# Antibody Fv designs against a putative sulfite reduction oxidoreductase

The target is an oxidoreductase from Alphaproteobacteria, probably involved in sulfite reduction.

Target sequence (possibly a single domain): MGFQATLRADTSAAAPAPAQTDKGTRPMTIIVRDDGFHADDRTDFLDLASDTDPATLDPATTQPIRIAFPSSADGRGFSLARLLRLRGYTGRLRAQGHVLADQYAMARRCGFDEVEIDDTLAARQPEDQWLFRADWKAQNYQSLLRGA

Starting Fv (heavy chain H: and light chain L:, each numbered sequentially): VH: EVQLQESGPSLVKPSQTLSLTCSVTGDSITSTNWSWIRKFPGNKLEYMGYIDYDGSTGYHPSLKSRISITRDTSKNQYYLQLNSVTTEDTATYYCARHLLKYWGQGTSVTVSS VL: DIVLTQSPATLSVTPGDSVSLSCRASQSVYFMLHWYQQKSHESPRLLIKYATERLSGIPSRFSGSGSGTDFTLSINSVETEDFGMYFCQQSFTTTRTFGGGTKLEIK

Here is the predicted structure of the unmutated complex.
Amino acid sequence: MGFQATLRADTSAAAPAPAQTDKGTRPMTIIVRDDGFHADDRTDFLDLASDTDPATLDPATTQPIRIAFPSSADGRGFSLARLLRLRGYTGRLRAQGHVLADQYAMARRCGFDEVEIDDTLAARQPEDQWLFRADWKAQNYQSLLRGA
Amino acid sequence: EVQLQESGPSLVKPSQTLSLTCSVTGDSITSTNWSWIRKFPGNKLEYMGYIDYDGSTGYHPSLKSRISITRDTSKNQYYLQLNSVTTEDTATYYCARHLLKYWGQGTSVTVSS
Amino acid sequence: DIVLTQSPATLSVTPGDSVSLSCRASQSVYFMLHWYQQKSHESPRLLIKYATERLSGIPSRFSGSGSGTDFTLSINSVETEDFGMYFCQQSFTTTRTFGGGTKLEIK
């Protein structure tokens, strides 16, 4: 077995069972927050592609929003999140896909509450790499400027 | 300590294929995103493309018809192939790790008859 | 195909001068803009990421500012070791592009 992760139960819902069956069919989804890895709560998200036209954003929606990251080289999802928050969106915002541990602090500073990855990435970037970057508020120049 | 080193031919003839290797130590090529960048005479930089941790790739549109980036995870290496080169492909070629903090030393390639 | 235009192309200064290098993007890249230094016969060195975040080990005389389309790299009191090429680079789109560079040279 090449991958083992300790998952925290989601405090907002009963913890989903980890992938416990024969699972050659799909990787397990892992949610990353400031305190580490969590099981996916299977929320119904409004899904946005990274190339979503910013003019079509609806910051008044009450739906949770999930923004896809099709490549770790694609920065557009970070800007969509920032725009949503600047335009008043207060809902739950998730980054999903190719988001590396060294991008976690940036994702938080842009307004994402959490990052969704698969267990293949989690095996290559274990929980401690993400926790190392969870101190995103201390290094957020934009937050300091606005708080003044 | 992460180190990257480019290797390959220094001279390639027009219409041929340029093939370069990036050897990585101190990190796994399956842990992050890896890039190829080139610097032309006159100090202009061009981002050529990347290979992501899962093997997926992305390429600069101007190169898309003739570029390929691949890897061999068992050797911890990734590769650049540039087909149908012209003298305008003469450049120093760099490999680099995500956010382009770690770079190789660069390898000079001349395309000439 | 986001074009980054750096100006000036060459900046001739005396050590101790304070300078500003400009990078202008053809469309908004928000804060996804980075600054590199490249000295002769060396690989590029990342100085500032995400417009304003100085990397560990980079002297405090370097600072970045701006957002959207207009960005500035400032060097307060240039030292002899600072001479070389400076490039901006955007990571907003996967077709990451570099600016044309500014050469900082001794007057």
């Amino acid at each position: 077995m090449g991958f083992q992760a300790t998952l925290r139960a989601d405090t907002s819902a009963a913890a989903p069972a980890p992938a416990q069956t024969d699972k050659g069919t799909r990787p397990m989804t892992i949610i990353v927050r400031d305190d580490g890895f969590h099981a996916d709560d299977r929320t119904d998200f409004l899904d946005l592609a990274s190339d979503t036209d910013p003019a079509t954003l609806d910051p008044a929606t009450t739906q949770p929003i999930r923004i896809a990251f099709p490549s770790s080289a694609d920065g557009r999802g970070f800007s969509l999140a920032r725009l949503l928050r600047l335009r008043g969106y207060t809902g739950r915002l998730r980054a999903q896909g190719h988001v590396l541990a060294d991008q976690y602090a940036m994702a938080r500073r842009c307004g994402f509450d959490e990052v969704e990855i698969d267990d293949t990435l989690a095996a290559r970037q274990p929980e401690d790499q993400w926790l190392f970057r969870a101190d995103w508020k201390a290094q957020n120049y934009q937050s300091l400027l606005r708080g003044a | 300590e992460v180190q990257l080193q480019e290797s390959g031919p220094s001279l390639v003839k027009p219409s041929q294929t340029l093939s370069l290797t990036c050897s990585v130590t101190g990190d796994s090529i399956t842990s992050t995103n890896w890039s190829w960048i080139r610097k032309f005479p006159g100090n202009k930089l061009e981002y050529m493309g990347y290979i992501d941790y899962d093997g997926s790739t992305g390429y600069h549109p101007s190169l898309k018809s003739r570029i390929s980036i691949t890897r061999d995870t068992s050797k911890n290496q990734y590769y650049l192939q540039l087909n149908s080169v012209t003298t305008e492909d003469t450049a120093t070629y760099y490999c680099a790790r995500h956010l382009l903090k770690y770079w190789g030393q660069g390898t000079s390639v001349t395309v000439s008859s | 195909d986001i074009v980054l235009t750096q100006s000036p192309a060459t900046l001739s200064v005396t050590p101790g001068d304070s300078v500003s290098l400009s990078c202008r993007a053809s469309q908004s890249v928000y804060f996804m803009l980075h600054w590199y230094q490249q000295k002769s016969h060396e690989s590029p060195r990342l100085l500032i990421k995400y417009a304003t975040e100085r990397l560990s080990g980079i002297p405090s005389r370097f600072s970045g500012s701006g957002s959207g389309t207009d960005f500035t790299l400032s060097i307060n009191s240039v030292e002899t070791e600072d001479f070389g090429m400076y490039f901006c680079q955007q990571s907003f789109t996967t077709t990451r592009t570099f600016g044309g560079g500014t050469k900082l040279e001794i007057k």

All structures and binding changes here are computed predictions, not laboratory measurements.

## 1. H:Asp54→Arg and L:Thr52→Ile

If H:Asp54→Arg and L:Thr52→Ile are made, the binder is predicted to bind the target far worse. In the starting design, H:Asp54 of CDR-H2 hydrogen-bonds to and rests against target His98, while L:Thr52 of CDR-L2 only grazes target Tyr141.

The variant cannot be placed reliably on the target, so its contacts are unknown. Replacing a histidine's acidic partner with a long cation is a plausible cause, but the two substitutions cannot be separated. The starting design remains the baseline.

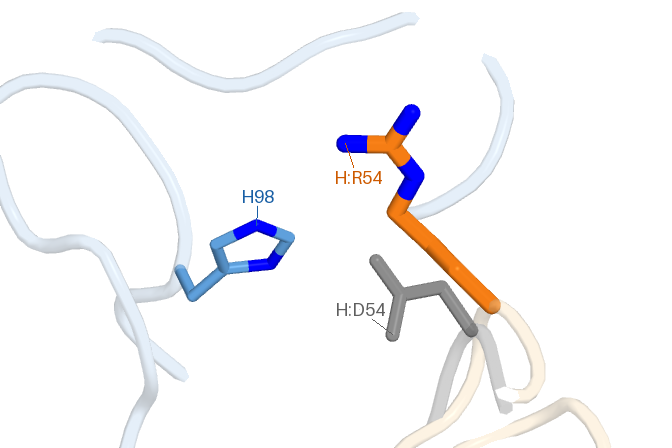
H:Asp54→Arg beside target His98, with the old side chain in gray, the new one in orange and the target in blue. The close-ups each come from a single predicted structure, whose polar contacts are dashed; the text counts only contacts that most of the models share.

## 2. L:Arg96→Tyr

L:Arg96→Tyr has a favorable predicted consequence for complex formation: a gain. The arginine in CDR-L3 lies against target Ala73. Tyrosine keeps that contact and adds a hydrogen bond to the alanine's backbone.

An alanine in a loop offers a methyl group and peptide atoms, but no charge to balance an arginine. A neutral ring with a hydroxyl tip probably suits it better. This design becomes the baseline.

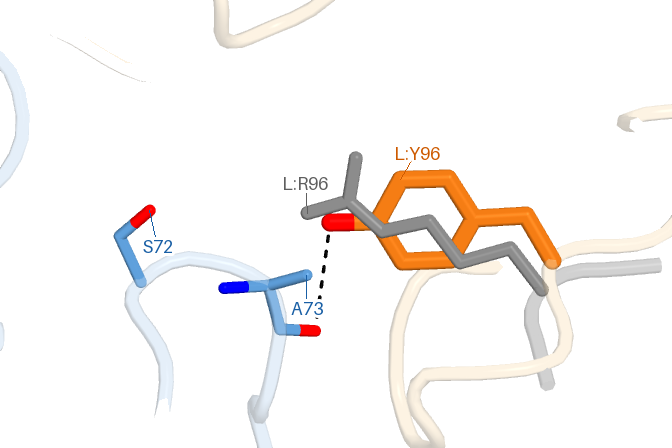
L:Arg96→Tyr with target Ser72 and Ala73.

## 3. H:Asn33→Leu

The modelled grip of the H:Asn33→Leu variant on the target tightens. This CDR-H1 position gives up a hydrogen bond to target Ser72 and instead packs against both Ser72 and Ala73.

CDR-H3 also adjusts. H:Arg97 forms a salt bridge with target Asp102, and H:His98 leaves target Asp102 and Gln103 to hydrogen-bond with the Ser72 backbone. Nonpolar cover for the loop, together with these changes, seems to outweigh the lost bonds. The leucine joins the baseline.

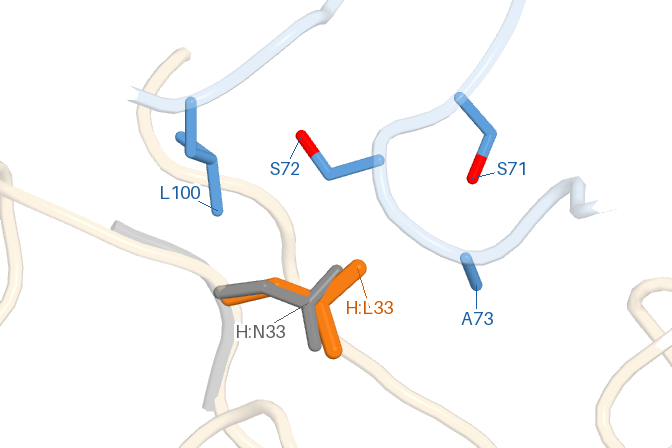
H:Asn33→Leu among target Ser71, Ser72, Ala73 and Leu100.

## 4. L:Ser91→Gly

With L:Ser91→Gly, the binder is expected to bind about equally well. The serine in CDR-L3 forms a backbone-to-backbone hydrogen bond with target Gly75, whereas glycine only brushes Ala73 and Gly75.

That bond appears dispensable, perhaps because the neighboring L:Phe92 also holds this stretch of target backbone. The baseline keeps serine.

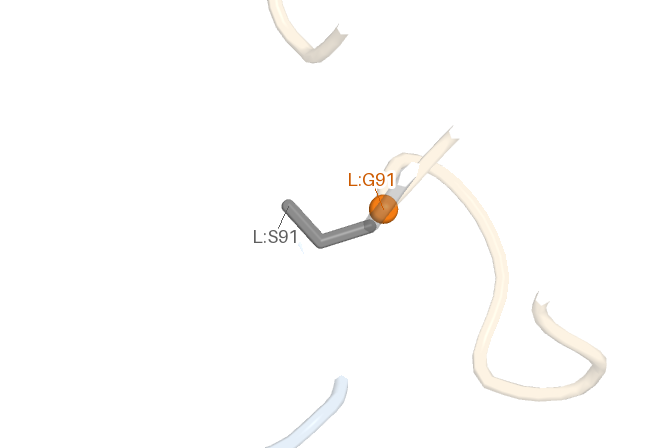
L:Ser91→Gly, with no target residue near enough to be drawn.

## 5. L:Met32→His and L:Phe92→Tyr

For L:Met32→His with L:Phe92→Tyr, the computed effect on complex formation is a gain. In CDR-L1, methionine sits against target Gly75 and Phe78. Histidine preserves this packing and adds hydrogen bonds to the Gly75 backbone and to Ser79. In CDR-L3, tyrosine retains phenylalanine's backbone bonds to Gly75 and Arg76 and its packing on Arg76, but no longer rests on Ser79.

Elsewhere, H:His98 loses contact with target Leu100 and Gln103, and L:Phe31 with Phe78. A ring that both packs and hydrogen-bonds suits the partly polar start of this target helix, which suggests a role for histidine, although neither substitution is tested alone. Both enter the baseline.

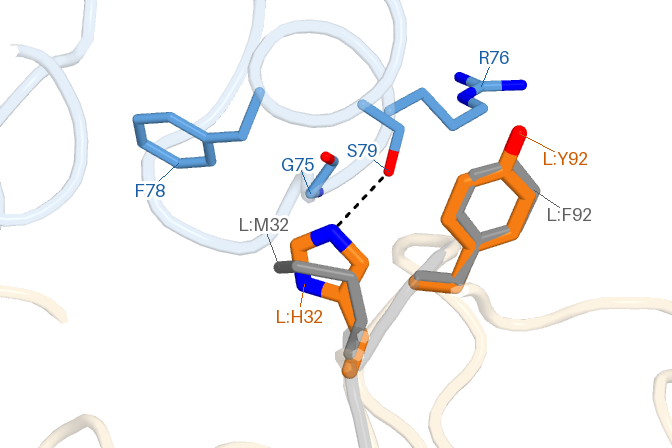
L:Met32→His and L:Phe92→Tyr with target Gly75, Arg76, Phe78 and Ser79.

## 6. L:Phe31→Leu

The predicted hold of the L:Phe31→Leu variant loosens sharply. Phenylalanine reaches from CDR-L1 to target Cys110, while leucine finds no lasting contact. L:Glu53 also trades its packing on target Tyr141 for a salt bridge with Arg109.

Both side chains are hydrophobic, so the ring's reach and flat shape are probably what this helical surface needs. The baseline is unchanged.

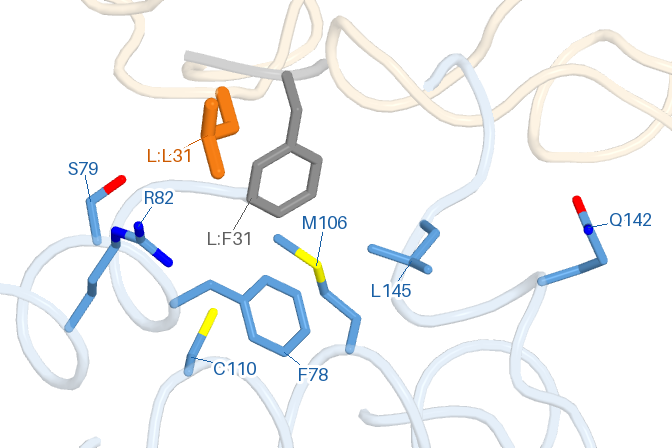
L:Phe31→Leu amid target Phe78, Ser79, Arg82, Met106, Cys110, Gln142 and Leu145.

## 7. L:Tyr92→Lys

If L:Tyr92→Lys is made, predicted binding is far weaker. Tyrosine lies against target Arg76 and bonds to the backbone of Gly75 and Arg76. Lysine keeps only the Gly75 bond, and the binder shifts on the target.

An aromatic face is a good partner for arginine, whereas lysine removes that face and brings a like charge. New contacts from L:Phe31 to target Phe78 and Ser79, and the L:Glu53 salt bridge to Arg109, evidently do not compensate. Tyrosine stays in the baseline.

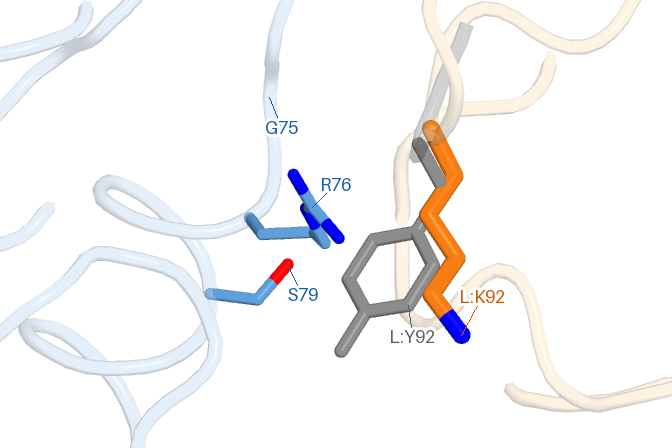
L:Tyr92→Lys with target Gly75, Arg76 and Ser79.

## 8. H:Leu33→Trp

H:Leu33→Trp makes essentially no difference to modelled complex formation. Tryptophan covers target Ser72 and Ala73 as leucine does, and extends to Leu100. L:Thr93 gains contact with target Arg76, and L:Glu53 pairs with Arg109.

The position has room for a large ring, but leucine seems to supply the useful nonpolar cover already. The baseline retains leucine.

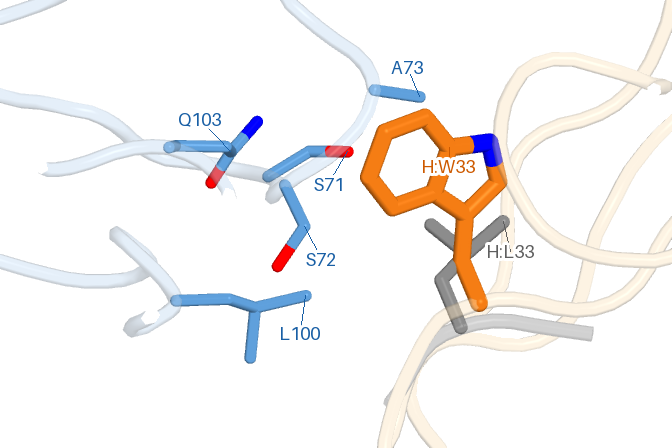
H:Leu33→Trp among target Ser71, Ser72, Ala73, Leu100 and Gln103.

## 9. H:Tyr50→Lys and H:Ser56→Gly

The computed grip of the variant carrying H:Tyr50→Lys and H:Ser56→Gly loosens greatly. Both positions are in CDR-H2. Tyrosine hydrogen-bonds to target Ser71 and packs against Ala73, and lysine keeps only the packing. Serine's faint contact with target His98 disappears with glycine.

The backbone bond from H:Ser31 to target Gln125 is also lost, as is the packing of L:Glu53 on Tyr141. Losing tyrosine's rigidly placed hydroxyl is a likely cause, though glycine could also make the binder loop more flexible. Neither substitution is kept.

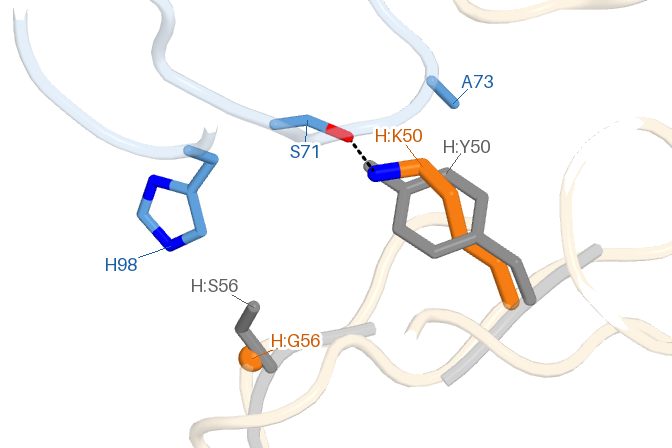
H:Tyr50→Lys and H:Ser56→Gly with target Ser71, Ala73 and His98.

## 10. H:Asp52→Glu

With H:Asp52→Glu, the binder should bind about equally well, according to the prediction. Aspartate in CDR-H2 sits against target Ser72 and hydrogen-bonds to its side chain and backbone. Glutamate does the same and also touches target His98.

The carboxylate appears to be the useful feature, with some tolerance for length. The baseline keeps aspartate.

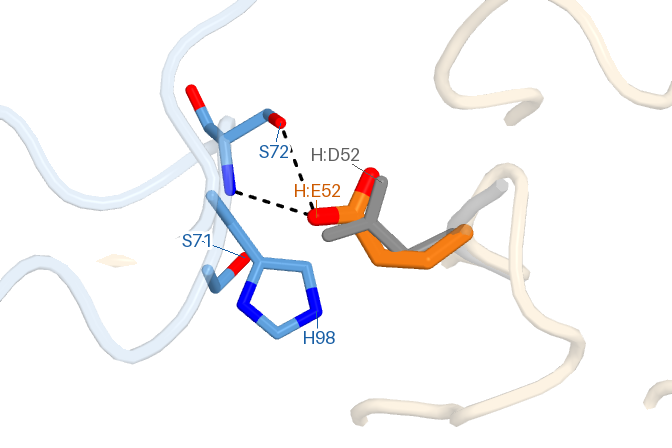
H:Asp52→Glu with target Ser71, Ser72 and His98.

## 11. H:Tyr53→Arg and L:Tyr92→Val

The predicted consequence of H:Tyr53→Arg with L:Tyr92→Val is a large loss in complex formation. In the baseline, H:Tyr53 of CDR-H2 lies across target His98, Leu100 and Leu121, and L:Tyr92 rests on target Arg76.

No dependable binding arrangement emerges for the variant. Arginine would put a charge on a largely hydrophobic patch, and valine would offer Arg76 much less surface. Either or both may be responsible, and the baseline stands.

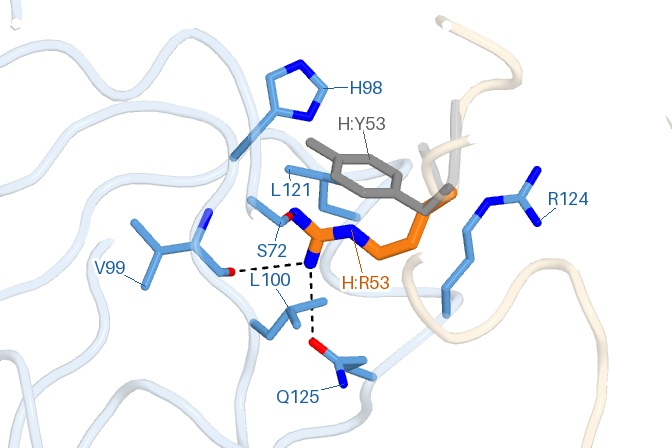
H:Tyr53→Arg near target Ser72, His98, Val99, Leu100, Leu121, Arg124 and Gln125.

## 12. H:Thr30→Arg and L:Lys49→Arg

The modelled grip of the variant with H:Thr30→Arg and L:Lys49→Arg neither tightens nor loosens appreciably. Threonine in CDR-H1 only skims target Arg124, while arginine packs against it and brings like charges close. At the light-chain framework position, lysine's marginal contact with target Tyr141 is lost.

H:Asp52 gains packing on target His98 and H:His98 on target Leu100, while L:Glu53 leaves Tyr141. These changes may cancel, or both positions may simply be peripheral. Neither substitution is carried forward.

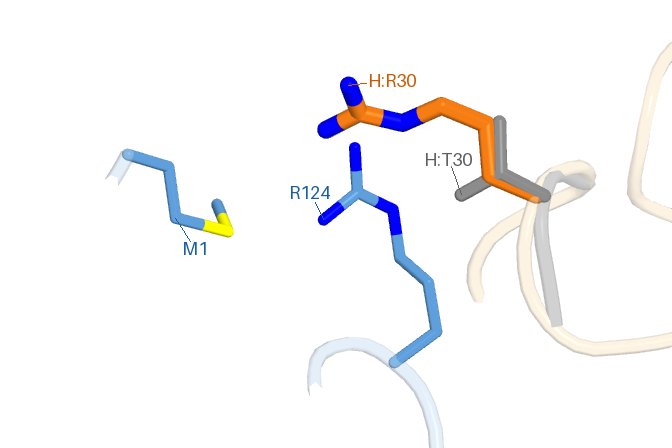
H:Thr30→Arg with target Met1 and Arg124.

## 13. H:Thr32→Val and H:Asp54→Lys

If H:Thr32→Val and H:Asp54→Lys are made, the binder is expected to bind far worse. Valine in CDR-H1 turns threonine's light touch on target Leu100 into packing. Lysine lies against target His98 without aspartate's hydrogen bond, and nearby H:Asp52 loses its hydrogen bonds to target Ser72. L:Glu53 switches from target Tyr141 to Arg109.

As in design 1, a cation at H:54 accompanies a large loss. This suggests that the acid supports the polar contacts of CDR-H2, although both designs include another substitution. The baseline is unchanged.

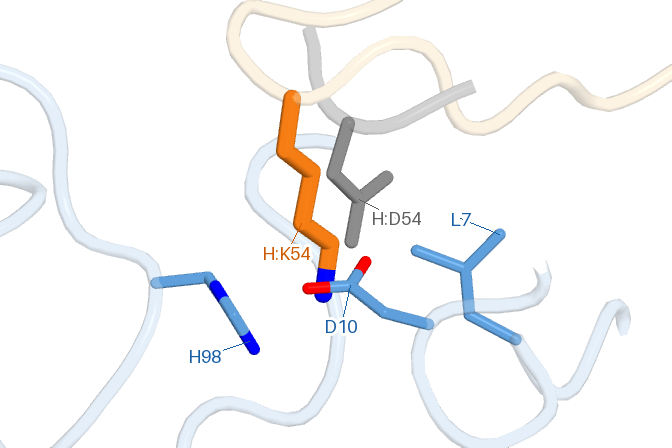
H:Asp54→Lys with target Leu7, Asp10 and His98.

## 14. H:Arg97→Gln and L:Tyr92→Val

For H:Arg97→Gln with L:Tyr92→Val, the computed effect on complex formation is a large loss. In this baseline the CDR-H3 arginine is only just in touch with target Asp102, and glutamine makes no persistent contact. Valine preserves the backbone bonds to target Gly75 and Arg76 but loses the packing on Arg76.

L:His32 also loses its hold on target Gly75 and Ser79. New contacts from H:His98, L:Glu53 and L:Thr93 do not make up for this. The ring at L:92 may help seat the histidine, though a cost from glutamine cannot be excluded. Neither substitution is kept.

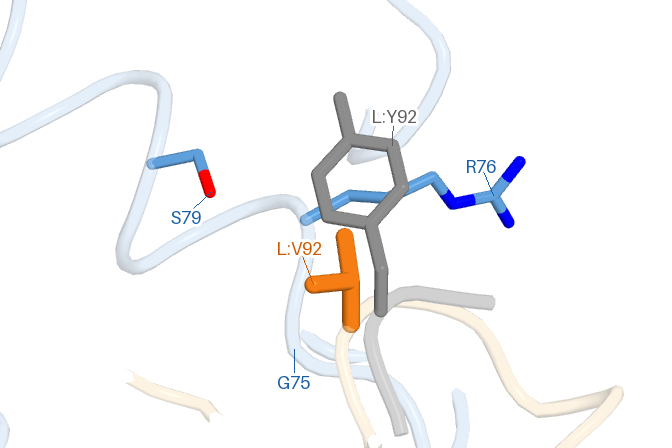
L:Tyr92→Val with target Gly75, Arg76 and Ser79.

## 15. H:Thr32→Leu and H:Tyr50→His

The predicted grip of the variant with H:Thr32→Leu and H:Tyr50→His loosens markedly. Leucine packs against target Leu100, which threonine hardly reaches. The shorter histidine only grazes target Ser71 and Ala73, giving up tyrosine's hydrogen bond and packing. L:Glu53 again moves from target Tyr141 to Arg109.

Both replacements of H:Tyr50 lose the Ser71 bond, which points to tyrosine's reach. However, both hydrophobic replacements of H:Thr32 also occur in much weaker predicted binders, so the cause is unresolved. The baseline stands.

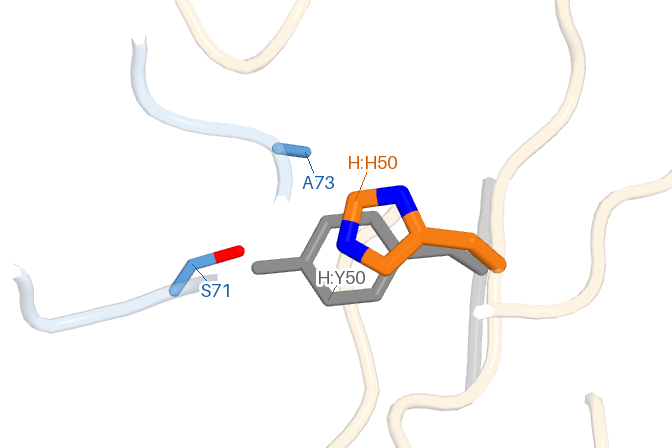
H:Tyr50→His with target Ser71 and Ala73.

## The best design and what the target favors

Design 5 is the best overall, combining H:Asn33→Leu, L:Met32→His, L:Phe92→Tyr and L:Arg96→Tyr. It is predicted to bind far better than the starting Fv, with a confidently modelled interface.

Final sequence: VH: EVQLQESGPSLVKPSQTLSLTCSVTGDSITSTLWSWIRKFPGNKLEYMGYIDYDGSTGYHPSLKSRISITRDTSKNQYYLQLNSVTTEDTATYYCARHLLKYWGQGTSVTVSS VL: DIVLTQSPATLSVTPGDSVSLSCRASQSVYFHLHWYQQKSHESPRLLIKYATERLSGIPSRFSGSGSGTDFTLSINSVETEDFGMYFCQQSYTTTYTFGGGTKLEIK

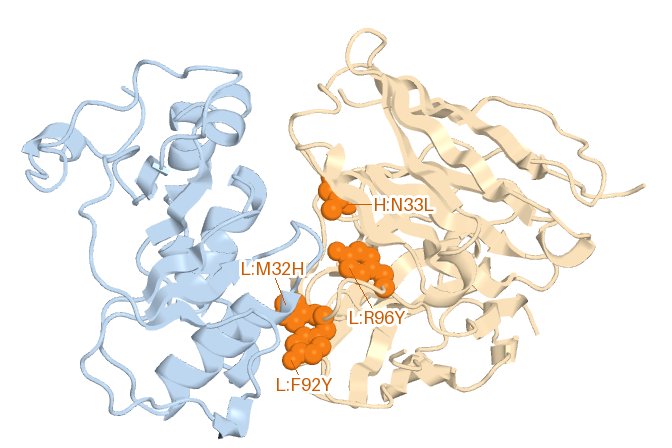
The final complex, with the target in pale blue, the binder in pale orange and side chains that differ from the start as orange spheres.

The predictions favor close cover of target Ser71 to Ser79. Around Ser71, Ser72 and Ala73, this means tyrosines at H:50 and L:96 that both pack and hydrogen-bond, an acid of either length at H:52, and a nonpolar side chain at H:33, where leucine is enough. Further along, they favor an aromatic ring at L:92 against Arg76, paired with histidine at L:32 for Gly75, Phe78 and Ser79.

On the flanks, the models favor phenylalanine at L:31 reaching target Cys110. With less certain evidence from paired substitutions, they also favor tyrosine at H:53 over target His98, Leu100 and Leu121, and aspartate at H:54 beside His98.

The predictions argue against shrinking these rings and against positive charge at L:92 or L:96, and probably at H:50, H:53 and H:54. Extra contact alone is a poor guide: added packing on target Leu100 and a salt bridge to target Arg109 both appear in designs with no predicted gain.